Substitutions in a minibinder against a trafficking protein subunit

The target is a trafficking protein particle complex subunit from Cafeteria roenbergensis.

Target sequence: MAARVDGDIVAVAPLPLIRAVGILSRHKKPLFLKSYVASREAAHQLAMYTAMDGVDALHKDLSIEACGGVARSPFTGLLQLVDDEKTFGWVTGTGIKIFLVTHDRRLHERSVTTLLEALHVAFADAVCGPFTDVDDPSEALGAAFAAKVDAVTAAAADSLPAV

Starting minibinder: MSKEEMIRKGREVNKIVIEKYPDKELVSRFVKSVNLMTKVYIELGTSKGFLDWLEDNLKEFEENYEEVKARRAQ

Structure prediction before any mutation:
Amino acid sequence: MAARVDGDIVAVAPLPLIRAVGILSRHKKPLFLKSYVASREAAHQLAMYTAMDGVDALHKDLSIEACGGVARSPFTGLLQLVDDEKTFGWVTGTGIKIFLVTHDRRLHERSVTTLLEALHVAFADAVCGPFTDVDDPSEALGAAFAAKVDAVTAAAADSLPAV
Amino acid sequence: MSKEEMIRKGREVNKIVIEKYPDKELVSRFVKSVNLMTKVYIELGTSKGFLDWLEDNLKEFEENYEEVKARRAQ
């Protein structure tokens, strides 16, 4: 949106729709964080851990379902809404947790899950190299992976908002 | 392709590497990576691109094995 100040038109870039992508190991070790709002990077790191309390609550509630053999969706739904930012989660079959932090606008759930699925594939591609230690994947999640995350999030941004 | 066929193809490639390469740590990493990616494709319910990935992963291992082995010996 453009803004006018003292008769001049000054372009004001809106905050990005996708605010952060975070990944925790099955043991809650931080594997990756990319924040697209530099002033909020510390808040985004905290958001991964506070959102993890919601994931733990889901696992506690669903433990009876695991005993009943019901397949579990990797998508957690909305885990929290804090500081006008939504956090969604994705728990892989190996226990990796992928978190997506967005603005608080209404979003198409299908677009959110498609983005999380793409992030899961990008993560797997990064850590499934032929020489990667899959039990300690943090080395695989450097600058090349961050660039892939940037590409995936940029491709998804226009389709996320519900209209 | 079915999940059973993807598992079989992964095992075929793993057998090649197990039988051909003596550094068992590097072989173990390769096998774990194939098994993990096979599980990812099964979890996502797709086989699109799996064989291409498997072929590329094997090629990368074979092309770089000696260099990586030498660096581990340092």

The structures and binding effects described here are a prediction model's best guesses, and none has been measured.

1. What does S33K+N64F do to the starting design? Result: Computed binding goes down. The binder's Ser33 starts against target Cys128 and hydrogen bonds to the Gly129 backbone, while its Asn64 touches target Phe131. The variant has no reliable placement on the target. Lysine may be too long for serine's spot, but either substitution could be responsible.

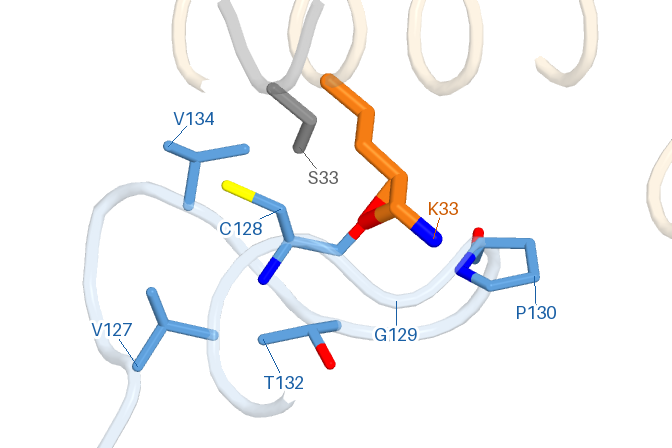
S33K near target Cys128 and Gly129, with the old side chain gray, the new one orange and target residues blue. Dashes in these pictures mark polar contacts in a single prediction; the discussion ignores those that don't recur across predictions.

2. How does S33E+Y65H fare? Result: Predicted binding is reduced. Glutamate lacks the hydroxyl that Ser33 can offer the target's backbone and adds a charge there. Binder Tyr65 only grazes target Phe131, making position 33 the likelier cause, though the modelled complex is too uncertain to tell.

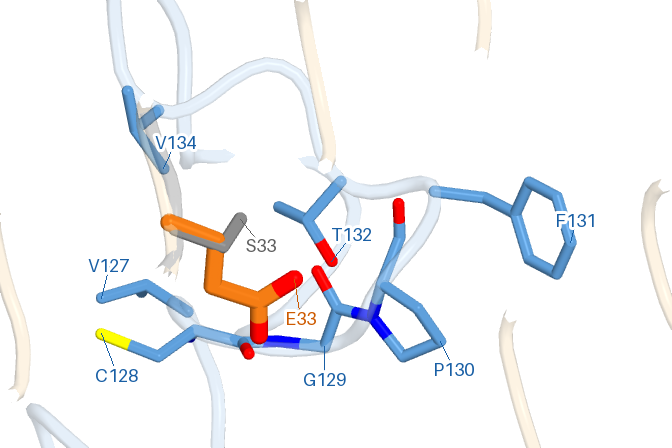
S33E overlaid on the starting pose, beside target Cys128, Gly129 and Pro130.

3. What happens with L26K+E43I? Result: The design is predicted to bind more weakly. In the current lead, Leu26 rests on target Phe131 and Glu43 hydrogen bonds to the backbone of target Gly93. The new contacts are unclear, but lysine is less hydrophobic than leucine, and isoleucine's side chain cannot form hydrogen bonds.

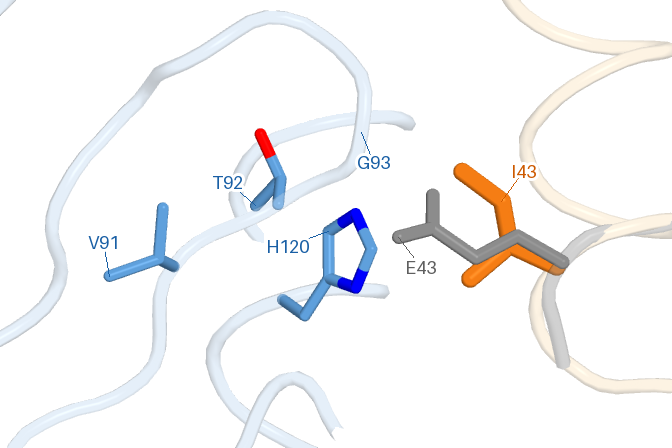
E43I overlaid on the starting pose, near target Thr92 and Gly93.

4. What about R29A+F61E? Result: Computed binding drops. Binder Arg29 hydrogen bonds to the backbone of target Phe131, and binder Phe61 lies against target Pro130 and Phe131. Shortening one and charging the other probably loosens the hold on this loop, and no dependable arrangement emerges.

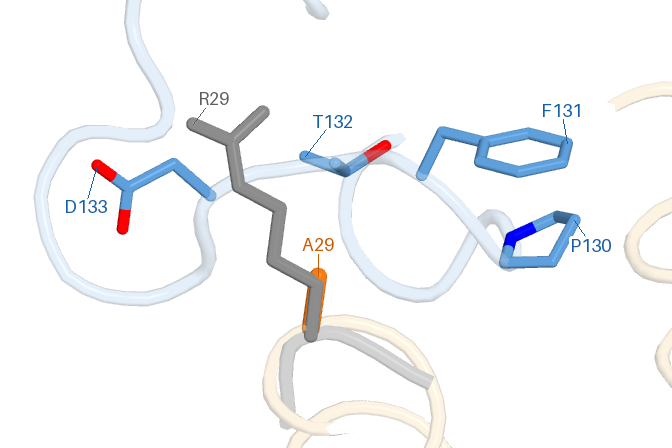
R29A overlaid on the starting pose, with target Phe131 and Asp133.

5. How does R29Y+L44F compare? Result: Predicted binding is reduced. Tyrosine may not reproduce the backbone bond made by Arg29, and replacing binder Leu44 puts a larger group beside target Glu117. With the binder's position in doubt, neither explanation can be confirmed.

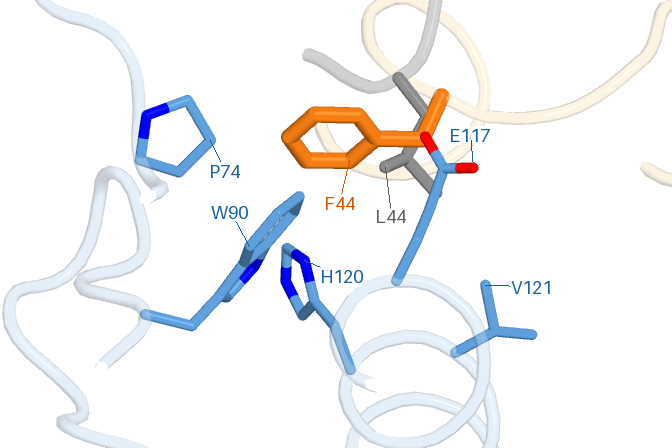
L44F overlaid on the starting pose, near target Trp90, Glu117 and His120.

6. What follows from V40F+N57Q? Result: Computed binding goes up, and this design becomes the current lead. Binder Phe40 meets target His120 and Ala124 as valine did, presumably covering more of that helix. Binder Gln57, one carbon longer than asparagine, still touches target Pro130 and adds a hydrogen bond to the Cys128 backbone. Either could explain the gain, which comes despite binder Ser33 losing its bond to target Gly129.

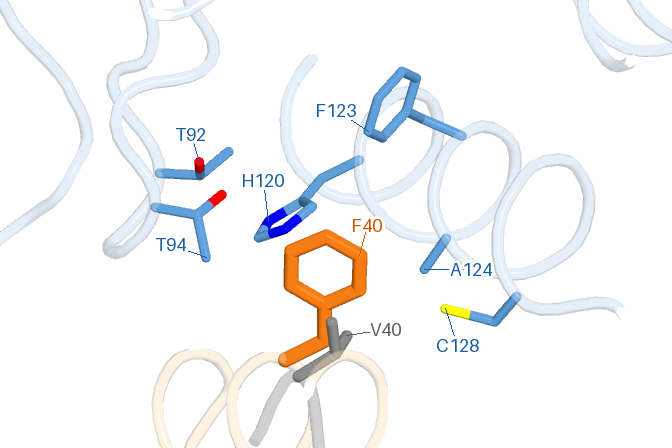
V40F beside target His120 and Ala124.

7. What does L26I+S33T do? Result: Predicted binding is sharply reduced. In the current lead, Leu26 only skims the target, while Ser33 sits against target Cys128. The variant cannot be placed with confidence. Threonine's extra methyl may crowd that spot, and both new residues branch near the backbone, which helices tend to disfavor.

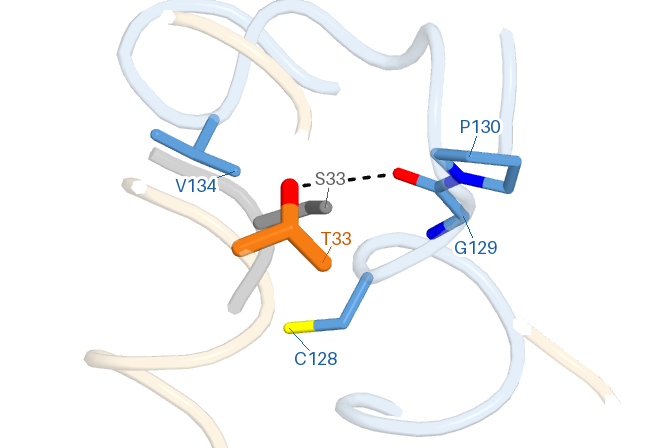
S33T near target Cys128 and Gly129.

8. How does I16E+L36F fare? Result: The design is predicted to bind more tightly, and both substitutions are kept. Binder Leu36 touched target Thr94, Cys128 and Val134. Phenylalanine gives up Cys128 but adds Phe123, Ala124 and Val127, a nonpolar patch suited to an aromatic ring. Position 16 has no lasting contact before or after, so Phe36 is the likelier contributor, though it is not tested alone. Binder Lys32 also gains a salt bridge to target Asp133.

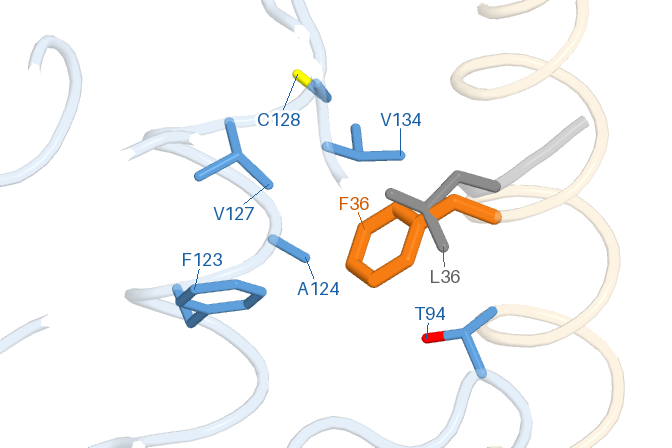
L36F among target Thr94, Phe123, Val127 and Val134.

9. What comes of R29E+F40T? Result: Computed binding falls steeply. No trustworthy complex is produced, but glutamate at 29 would face the like charge of target Asp133. Small, polar threonine is also unlikely to cover target His120, Val121 and Ala124 as Phe40 does.

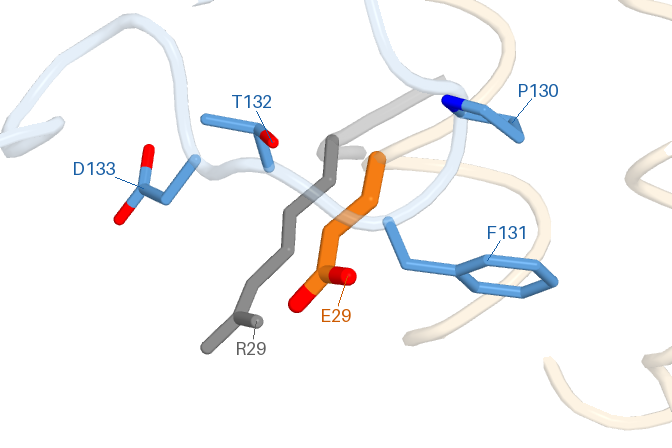
R29E beside target Phe131, Thr132 and Asp133.

10. And M37Q+F40V? Result: Predicted binding is reduced. Binder Gln37 touches target Cys128 just as methionine did, but Val40 reaches only target Ala124, losing His120 and Val121. This suggests that the ring's reach matters. Binder Arg29 and Lys32 also lose contact with target Asp133.

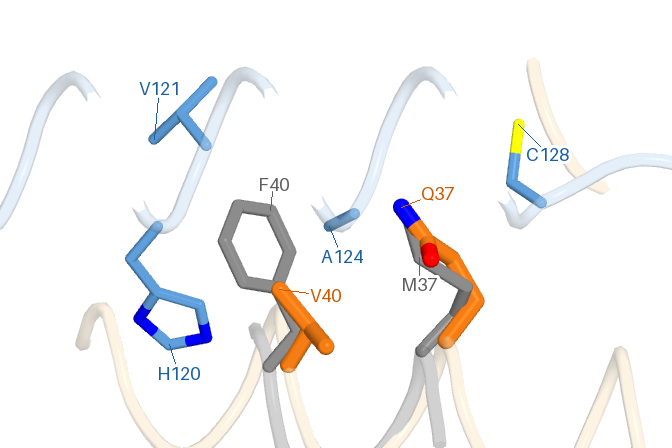
F40V and M37Q with target His120, Val121, Ala124 and Cys128.

11. What is the effect of L44F+Y65M? Result: The design is predicted to bind far more weakly. Binder Leu44 and Tyr65 hardly reach the target, and the variant's placement is uncertain, so contacts do not explain the loss. Both designs containing L44F have lost ground, each alongside another substitution.

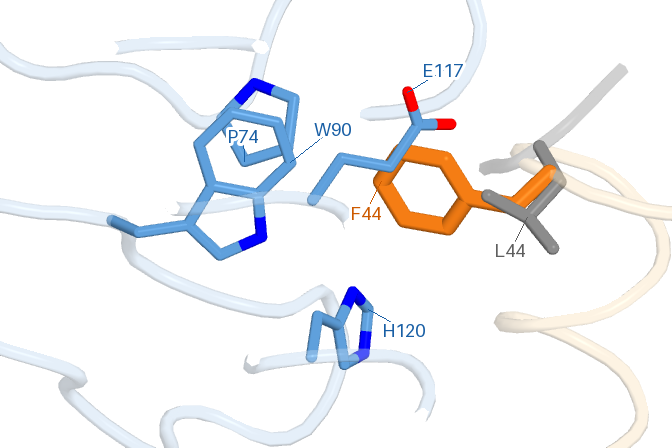
L44F overlaid on the earlier design's pose, near target Pro74, Trp90 and Glu117.

12. How does K32Q+E43K compare? Result: Computed binding goes down a long way. Binder Lys32 forms salt bridges with target Asp133 and Asp135, which neutral glutamine cannot do. Lysine at 43 may also forfeit the backbone bond to target Gly93, although the model is too unsure of the complex to show it.

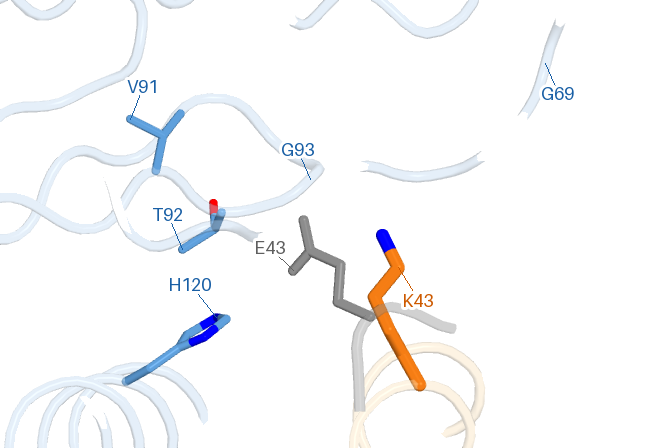
E43K near target Thr92, Gly93 and His120.

13. What happens with K39T+E67K? Result: Predicted binding is improved, making this the current lead. Binder Thr39 keeps lysine's contact with target Thr94 and adds Gly93, so a compact side chain may fit this loop better. Binder Ser33 now hydrogen bonds to the backbones of target Cys128 and Gly129. Position 67 makes no consistent contact in either form, but its charge reversal could contribute indirectly.

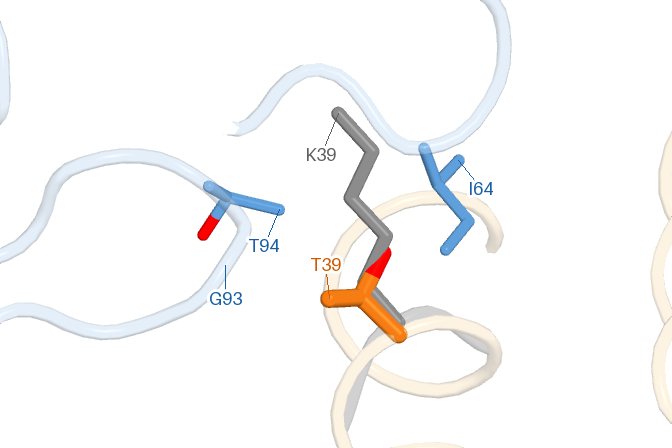
K39T beside target Ile64, Gly93 and Thr94.

14. What does F40W+I42L do? Result: Predicted binding is greatly reduced. Binder Trp40 touches the same target residues as phenylalanine, and position 42 stays marginal. However, binder Ser33 loses its backbone bonds and Glu43 no longer rests on target Thr92. The larger ring may shift the helix enough to disturb these neighbors.

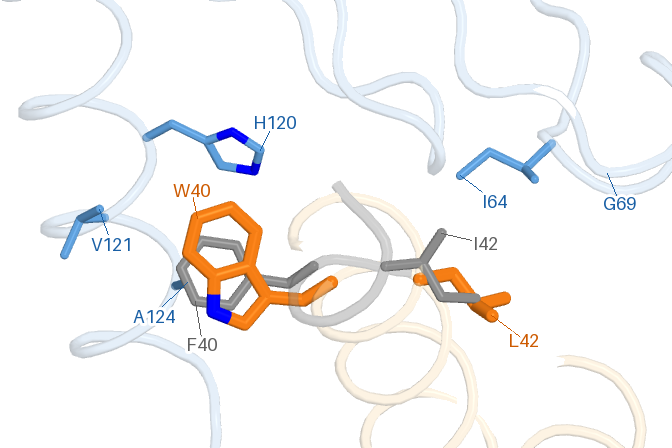
F40W and I42L with target Ile64, Gly69, His120, Val121 and Ala124.

15. How about I42H+E43I? Result: Computed binding drops heavily. Binder Ile42 merely brushes target Gly69, whereas Glu43 engages target Thr92 and Gly93. As in design 3, isoleucine may remove a hydrogen bond without offering enough in return, but there is no convincing structure to check.

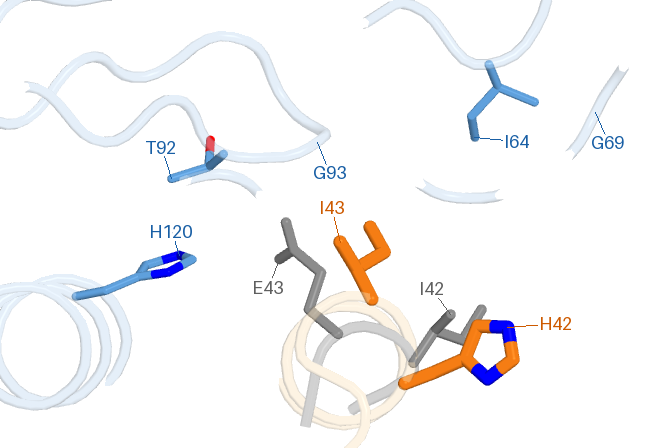
E43I and I42H near target Gly69, Thr92 and Gly93.

16. What follows from F36K+Q57E? Result: The design is predicted to bind much more weakly. Its position on the target is unresolved, but lysine would bring a charge into the nonpolar patch that Phe36 fills. Glutamate also lacks the amide donor that Gln57 probably offers the backbone of target Cys128.

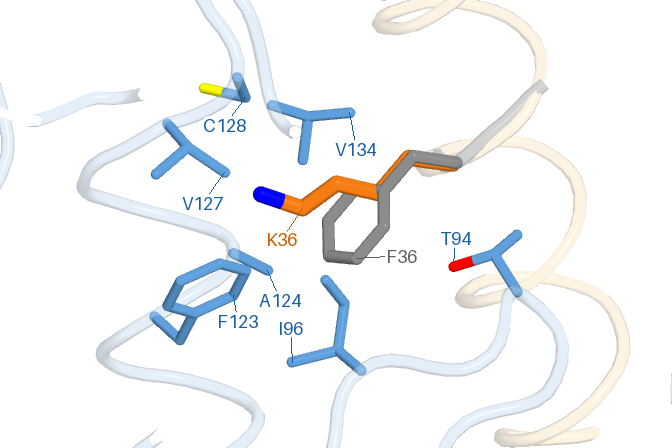
F36K overlaid on the earlier design's pose, among target Ile96, Phe123, Val127 and Val134.

17. How does E43W+L44R fare? Result: Computed binding goes up, and both substitutions are kept. Binder Trp43 trades glutamate's contacts with target Thr92 and Gly93 for a broad surface formed by Pro74, Trp90, Glu117, His120 and Val121. The large ring plausibly repays the lost hydrogen bond in a way isoleucine and lysine may not. Binder Arg44 stays peripheral, like the leucine before it, while Phe36 gains contacts with target Thr92 and Ile96.

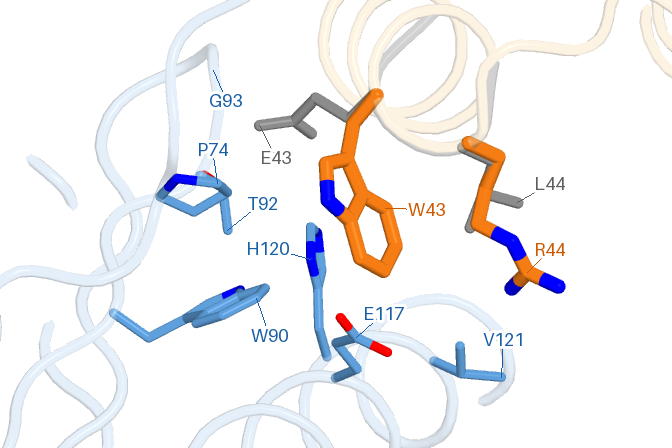
E43W and L44R with target Pro74, Trp90, Glu117, His120 and Val121.

Design 17 is the best overall, with predicted binding greatly improved over the start. It carries I16E+L36F+K39T+V40F+E43W+L44R+N57Q+E67K.

Final sequence: MSKEEMIRKGREVNKEVIEKYPDKELVSRFVKSVNFMTTFYIWRGTSKGFLDWLEDQLKEFEENYEKVKARRAQ

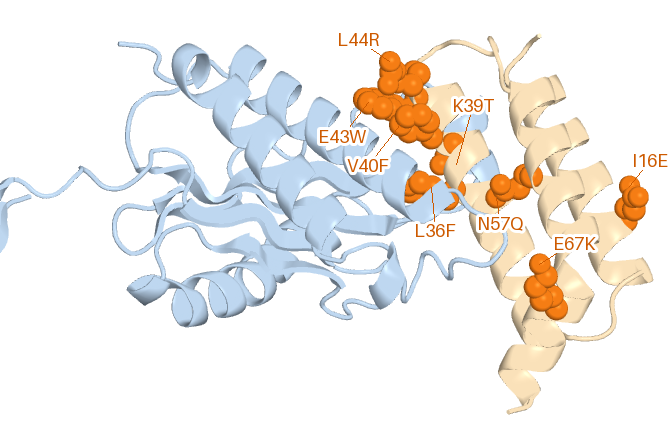
The final complex, with the target pale blue, the binder pale orange and side chains that differ from the start as orange spheres.

What does this target want from a binder? The predictions favor a row of aromatic residues along the binder's second helix. Phe36 fills the patch around target Phe123 and Val127, Phe40 covers target His120, Val121 and Ala124, and Trp43 reaches target Pro74 and Trp90. Beside them, compact Thr39 sits against target Gly93 and Thr94.

From target Cys128 to Asp135, they favor well-placed polar groups: binder Ser33, Gln57 and Arg29 for hydrogen bonds to the backbone, and positive Lys32 for the aspartates. Binder Phe30 and Phe61 give target Pro130 a hydrophobic partner, as Leu26, Phe61 and Val68 do for target Phe131.

The predictions disfavor designs that enlarge Ser33, remove the positive charge at 29 or 32, put a charge at 36 or 61, or replace Phe40 with valine, threonine or tryptophan. The same holds for isoleucine or lysine at 43 and phenylalanine at 44. Because every design changes a pair of residues, each of these preferences is an inference.